The target is an AraC-type arabinose-binding/dimerisation domain-containing protein from an Alphaproteobacteria bacterium.

Target sequence: MERAAFEARVREQGFDEIVERAMPANEVNAMHAHDFDAQILIVAGQMTMRREFGEHVFHTGEICEITAGTLHEERAGPLGATYVAGRRRRIMAAQ

Starting minibinder sequence: MSEEEEEEEAERLREEIERALAGRSLTAEEKVREILRVMSRLYRQGKIKGASLVMSFPTSSGEIVTFHVFIDEEGDAVVRLLERRRRRRRRR

Predicted starting complex, target first:
């Protein structure tokens, strides 16, 4: 999916915070969870997402979804990973 | 924030987390969700600003999990899994 189309789509779905991150080759963001939902578009390289029941490799153009409270680990591939994430906080929506 | 104020926030957070989990048989992931809920509530109420705490829990699966729970520089609640280990087996 193209980046601009992705950003427009996730904003329509209430993911109003858009962030970009570049992970160097083989960087690991160790197992953690946040209080927001995220949709993540890979724009360069690849990223392995590991969750309780397994892992999945996401390549350029692919989208990963993480719900608030889900433990996950991110590992950049051998050429790194660049991604754009839309974030949405459910706690705000519940008010 | 002074060191004393940080200790008071951490103790408040610990007590609220312990209260939220008390008497419940929860998986690691269920504990994470409950912890995040407590942290977000306390932050919104102004009761914590940048608390940071390490806690360990038994889980319903029989493992011990250790979490670093903290509010990051952007004000986001985070639970980081530091360790997940099996409980020691009893000798017969």
């Amino acid at each position: 999916m193209e980046r601009a189309a992705f950003e427009a789509r996730v904003r329509e779905q209430g993911f109003d915070e858009i962030v970009e991150r570049a992970m160097p080759a083989n960087e690991v963001n160790a197992m953690h969870a946040h209080d927001f939902d995220a949709q993540i578009l890979i724009v360069a390289g690849q990223m392995t997402m590991r969750r309780e029941f397994g892992e999945h490799v996401f390549h350029t153009g692919e989208i990963c979804e993480i719900t608030a409270g889900t433990l996950h680990e991110e590992r950049a591939g051998p050429l790194g990973a660049t991604y754009v994430a839309g974030r949405r906080r459910r706690i705000m929506a519940a008010q | 924030m002074s060191e004393e104020e940080e200790e008071e926030e951490a103790e408040r957070l610990r007590e609220e987390i312990e209260r939220a989990l008390a008497g419940r048989s929860l998986t690691a992931e269920e504990k994470v969700r409950e912890i995040l809920r407590v942290m977000s509530r306390l932050y919104r109420q102004g009761k914590i600003k940048g608390a940071s705490l390490v806690m360990s829990f038994p889980t319903s699966s029989g493992e011990i999990v250790t979490f670093h729970v903290f509010i990051d520089e952007e004000g986001d609640a985070v639970v980081r899994l530091l360790e997940r280990r099996r409980r020691r087996r009893r000798r017969r």

Every structure and every effect on binding described here is a computer prediction, and none has been measured.

The first variant is V32F. Binder Val32, in helix 2, rests against target Gly69 and Leu71. What this substitution does to predicted binding, relative to the starting baseline, is reduce it sharply. No reliable bound arrangement emerges, so the ring's contacts cannot be read. Probably a space that suits valine is too tight for phenylalanine. Val32 stays.

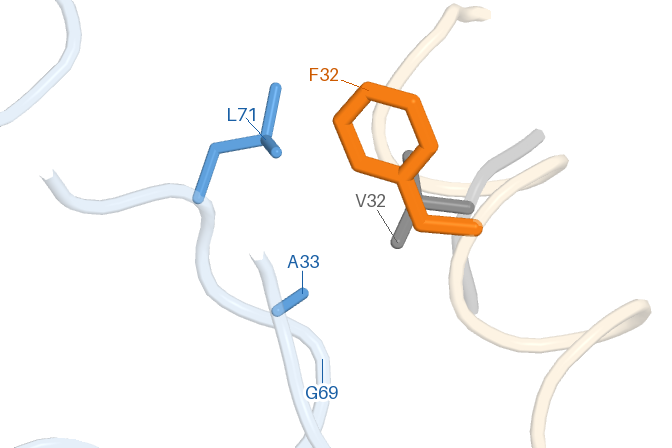
V32F beside target Ala33, Gly69 and Leu71, with the old side chain in gray, the new one in orange and target residues in blue. In every panel, a dashed line is a polar contact in that particular model; the text goes by what most predictions agree on, which may be fewer bonds.

E7R reverses a charge in helix 1, where binder Glu7 has no lasting contact with the target. The computed verdict is a gain. Arg7 does not engage the target either, although elsewhere binder Asp76 now leans on target Phe36. An effect on overall charge or on the helix is possible, but the contacts do not establish a cause. E7R joins the baseline.

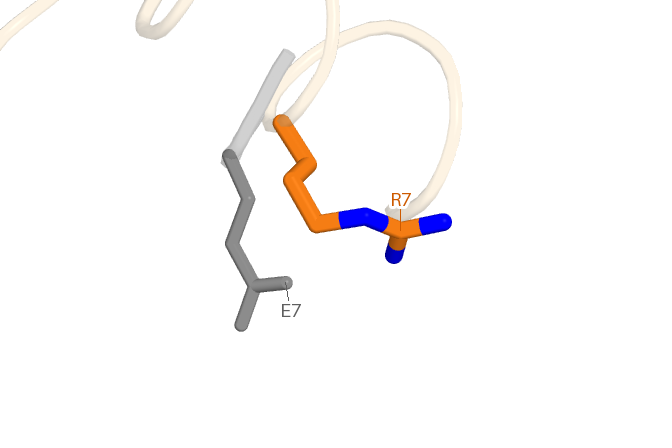
E7R, with no target residue near enough to draw.

A28L enlarges binder Ala28, a helix 2 residue with no regular partner on the target. Against the target, this variant is predicted to show essentially no change from the baseline. Leu28 reaches target Leu71, and binder Arg84 forms a salt bridge with target Glu52. Added contacts need not make a better interface, and the substitution is not kept.

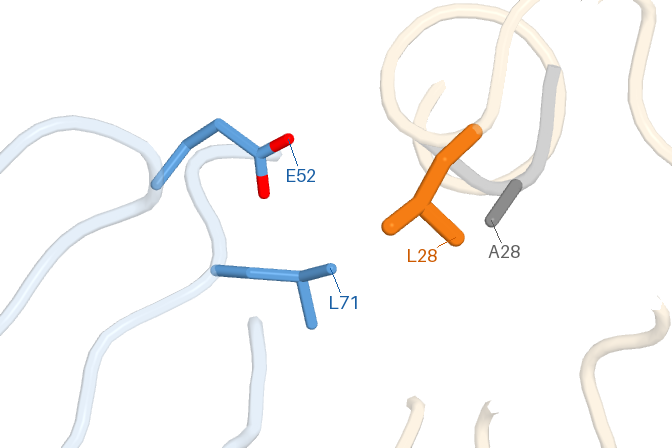
A28L with target Glu52 and Leu71.

E74A removes the carboxylate of binder Glu74, a loop residue that forms a salt bridge with target Arg87. Carrying E74A, the binder is expected to attach about as firmly as the baseline. Ala74 holds no target contact, while binder Glu29 gains a hydrogen bond to the backbone of target Leu71. The bridge may be worth little, as is common when water competes for the charges, or the new bond may offset its loss. Glu74 stays.

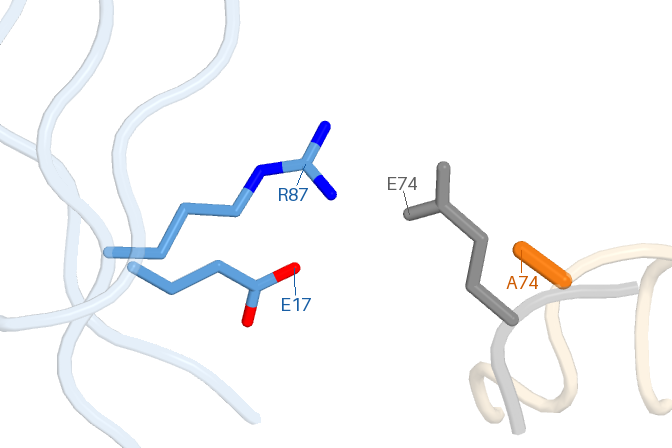
E74A with target Glu17 and Arg87.

R37K exchanges one positive residue for another in helix 2, where binder Arg37 lies against target Met92. What the variant does to modelled binding is essentially nothing. The shorter lysine has no persistent target contact, which suggests that touching Met92 from here contributes little. The baseline keeps Arg37.

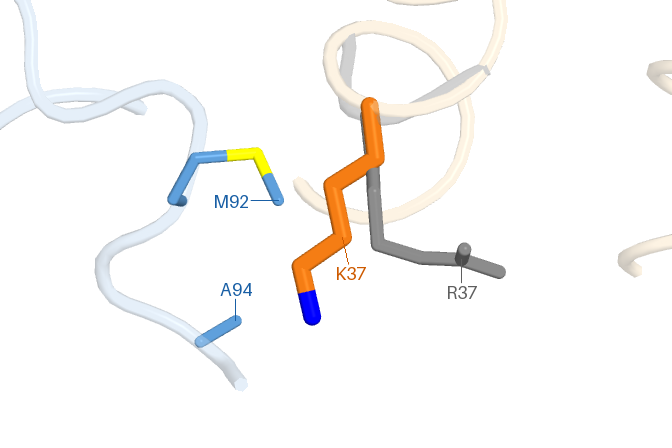
R37K with target Met92 and Ala94.

D76S sits in strand 3. Binder Asp76 touches target Phe36 and forms salt bridges with target Arg87 and Arg89, but it also lies near the target's negative Glu17 and Asp35. The predicted verdict on D76S is a gain. Ser76 keeps the Phe36 contact and hydrogen bonds to Arg89, giving up the salt bridges along with the like-charge encounters. In a patch of mixed charge, a small neutral hydroxyl plausibly retains a polar link without paying for repulsion. The baseline now carries E7R and D76S.

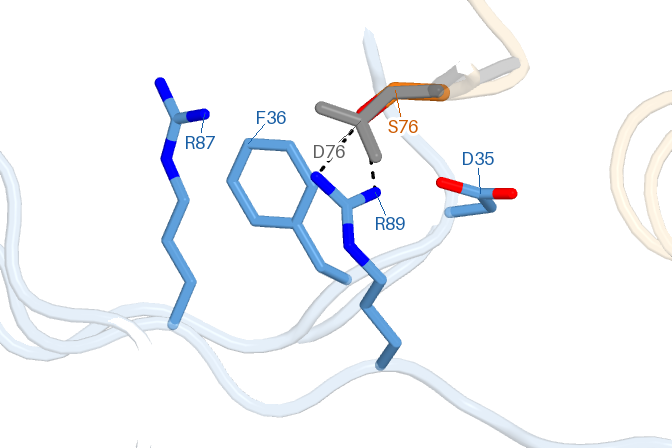
D76S with target Asp35, Phe36, Arg87 and Arg89.

G50K places a long, positive side chain at binder Gly50, a loop residue without a settled target contact. In the prediction, this variant is a large regression from the baseline. Lys50 finds no partner on the target, yet the binder's position shifts. Glycine can adopt backbone angles that strain other residues, so the loop may need it to hold its shape. Direct contacts do not explain the result, and Gly50 stays.

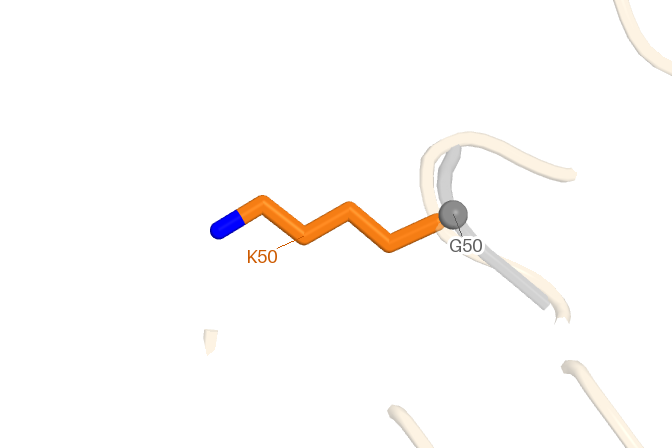
G50K, with no target residue within drawing range.

A77V adds bulk in strand 3. Binder Ala77 nestles against target Asp35, and its backbone hydrogen bonds to both the backbone and the side chain of that residue. Carrying A77V, the binder is predicted to attach far less firmly. It docks differently, with Val77 pairing through its backbone with target Glu20. The likely reason is that a larger side chain cannot fit where the two backbones approach so closely. Ala77 is retained.

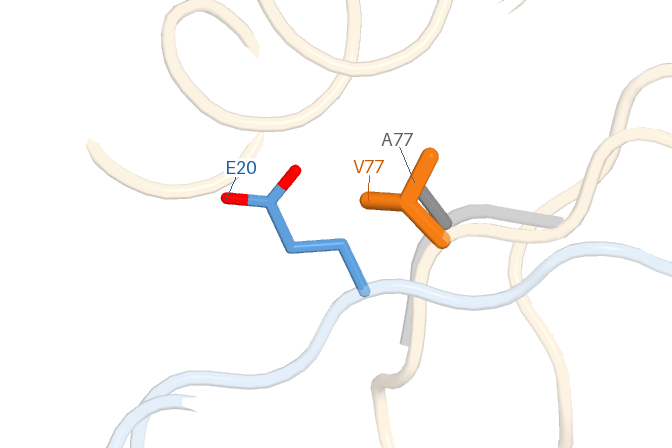
A77V with target Glu20, the old binder laid onto the new pose.

A28L is now tried on the baseline that includes Ser76, where binder Ala28 still has no consistent target contact. Its effect on computed binding is essentially nothing. Leu28 again meets target Leu71, and this time binder Arg33 and Leu36 pick up contacts with target Met92. In both backgrounds the position seems to have room for leucine without profiting from it, so Ala28 stays.

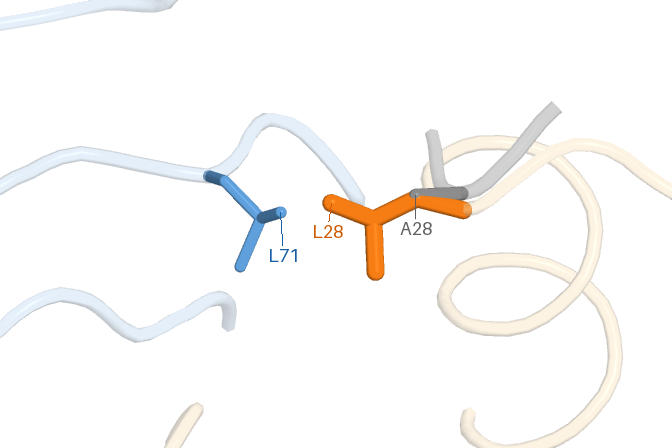
A28L with target Leu71.

E29Q neutralizes binder Glu29 in helix 2, which rests on target Leu71 and sits close to the like charge of target Glu52. The modelled verdict is neutral. Gln29 hydrogen bonds to the backbone of target Gly69 and Leu71 and touches target Thr70. An amide can donate hydrogen bonds where a carboxylate cannot, but these may merely replace bonds to water, and the repulsion may have been mild. Glu29 remains.

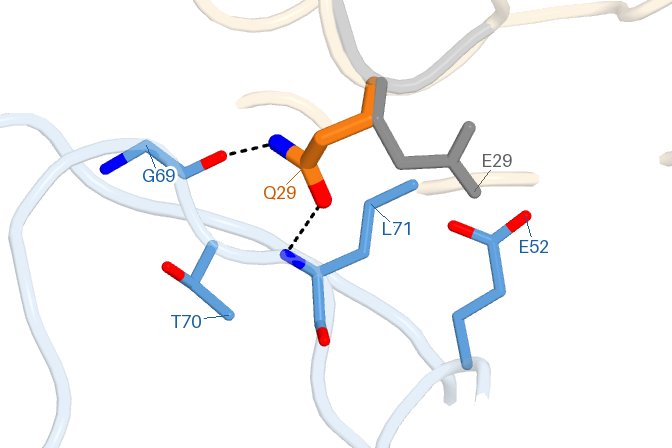
E29Q with target Glu52, Gly69, Thr70 and Leu71.

K47R alters binder Lys47, a loop residue that does not regularly touch the target. The prediction for this variant is no appreciable change from the baseline. Arg47 is likewise unengaged, and with the charge preserved the target probably sees much the same surface. The substitution is not carried forward.

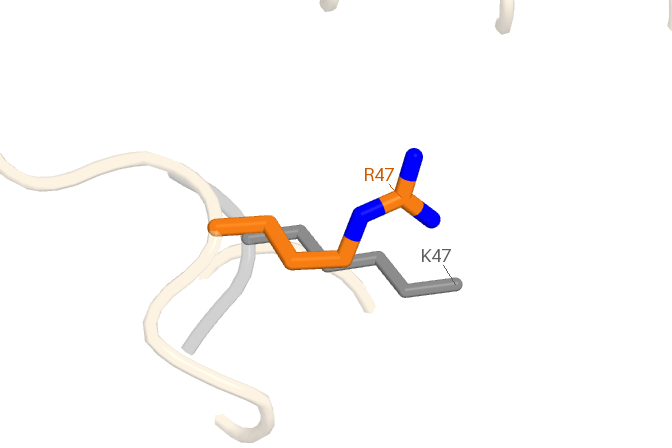
K47R, with no target residue close enough to show.

G75E adds an acidic side chain at binder Gly75 in strand 3, which has no stable contact with the target. With G75E, the binder is expected to hold on with about equal firmness. Glu75 only grazes target Arg89, apparently too lightly for the opposite charges to matter. The baseline keeps Gly75.

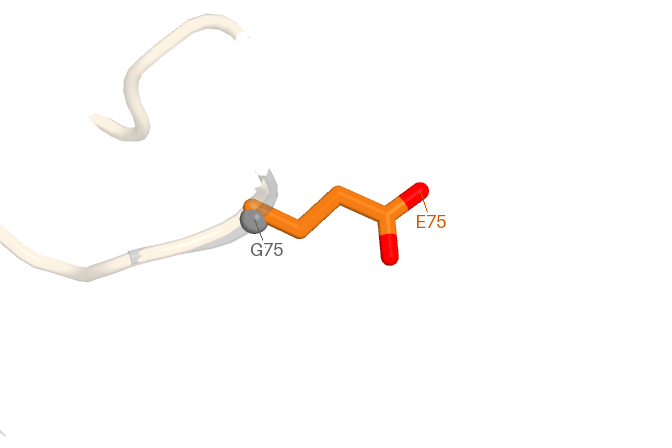
G75E, with no target residue near enough to be drawn.

A77R puts a long, positive side chain in place of binder Ala77, the strand 3 residue that lies against target Asp35 and bonds to it through the backbone. What this variant does to predicted binding is reduce it greatly. The complex has no dependable arrangement from which to read new contacts. Arginine could in principle pair with aspartate, but together with valine it suggests that size is the constraint here, whatever the charge. Ala77 stays.

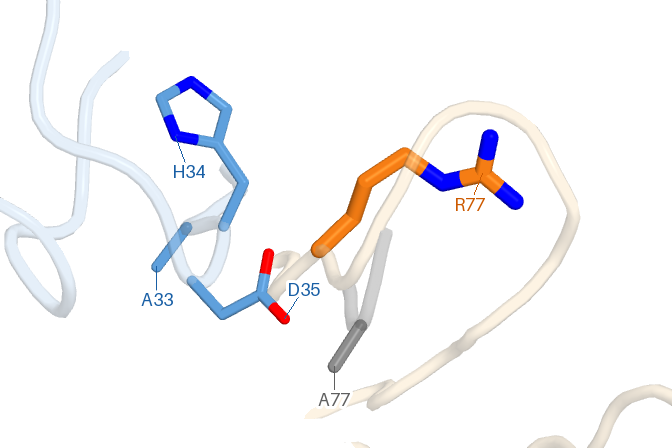
A77R laid onto the earlier design's pose, with target Ala33, His34 and Asp35.

V79I lengthens binder Val79 by a single carbon, at a point where strand 3 pairs backbone to backbone with target Ala33. The computed verdict is a heavy loss. The variant cannot be placed on the target with confidence. Isoleucine offers the same backbone groups, so the extra bulk presumably disturbs packing, either at the interface or within the binder. Val79 is kept.

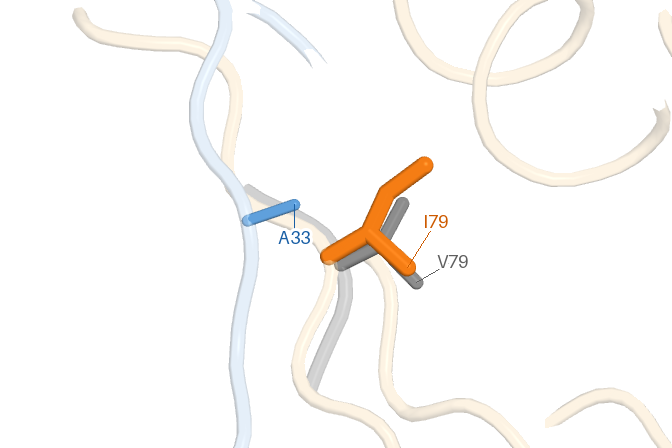
V79I laid onto the earlier design's pose, with target Ala33.

L36F brings an aromatic ring into helix 2, where binder Leu36 sits against target Ala33 and His34. Against the target, the variant is modelled as a severe regression from the baseline. Phe36 of the binder touches target His34, Asp35 and Gly69. Binder Arg44 gains a salt bridge to target Asp35 but also presses against the like-charged target Arg89.

Meanwhile binder Val32 loses target Leu71, binder Arg33 loses target Gly69, and binder Arg80 loses its hydrogen bond to target Asn29. The ring seems to make room for itself at the expense of the surrounding fit. Leu36 stays.

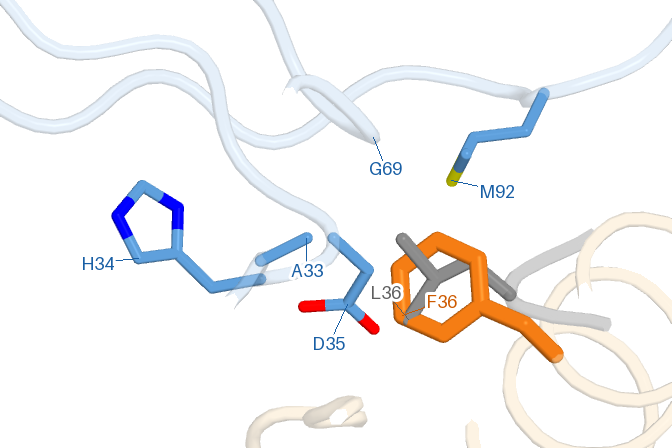
L36F with target Ala33, His34, Asp35, Gly69 and Met92.

R44F replaces binder Arg44, which lies against target Ile91 from helix 2. Carrying R44F, the binder is predicted to attach less firmly. Phe44 still touches Ile91, so the contacts do not account for the loss. Arginine's charge or flexibility may suit this site better than a rigid, nonpolar ring. Arg44 is retained.

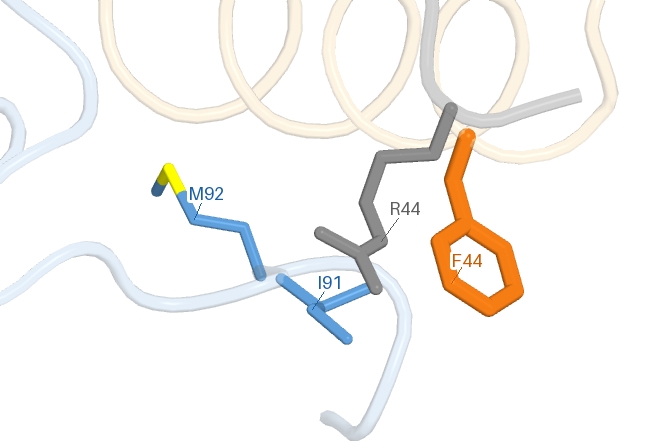
R44F with target Ile91 and Met92.

The best design overall carries E7R and D76S. Its predicted binding is far better than that of the starting design, and its interface is modelled with confidence.

Final sequence: MSEEEEREEAERLREEIERALAGRSLTAEEKVREILRVMSRLYRQGKIKGASLVMSFPTSSGEIVTFHVFIDEEGSAVVRLLERRRRRRRRR

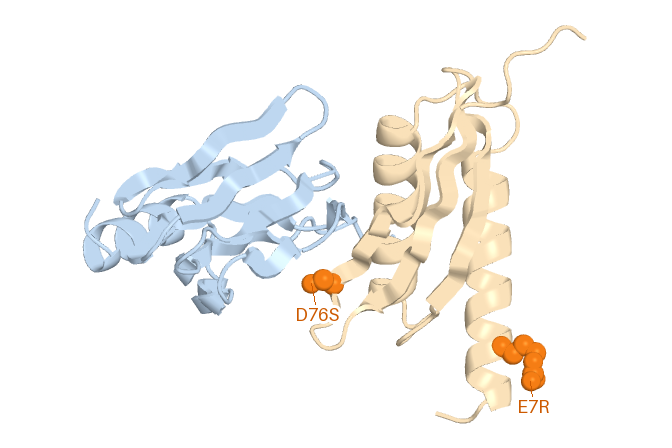
The whole final complex, with the target in pale blue, the binder in pale orange and the side chains changed by E7R and D76S as orange spheres.

The predictions favor a binder that lays a strand closely along the target's stretch from Asn29 to Phe36. Binder Ala77, Val79 and Leu81 pair through their backbones with target Asp35, Ala33 and Met31, respectively. Binder Arg80 adds hydrogen bonds to target Asn29 and the backbone of Ala30, and rests on target His32. This strand appears to need compact side chains at 77 and 79, since every enlargement of the alanine or valine is strongly disfavored.

Helix 2 supplies the neighboring surface. Binder Val32 covers target Gly69 and Leu71, binder Leu36 meets target Ala33 and His34, and binder Ser40 hydrogen bonds to target Asp35. The predictions strongly prefer the aliphatic residues at binder positions 32 and 36 to phenylalanine, and they also prefer arginine to phenylalanine at 44, beside target Ile91.

At binder position 76, among the target's mixed charges, they favor a small, neutral, polar serine over aspartate. Away from the interface, they favor arginine over glutamate at 7 and glycine over lysine at 50. Binder positions 28, 29, 37, 47, 74 and 75 tolerate the substitutions tried without a predicted benefit. Above all, the predictions favor preserving the close fit of strand and helix, and avoiding extra bulk at binder positions 32, 36, 77 and 79.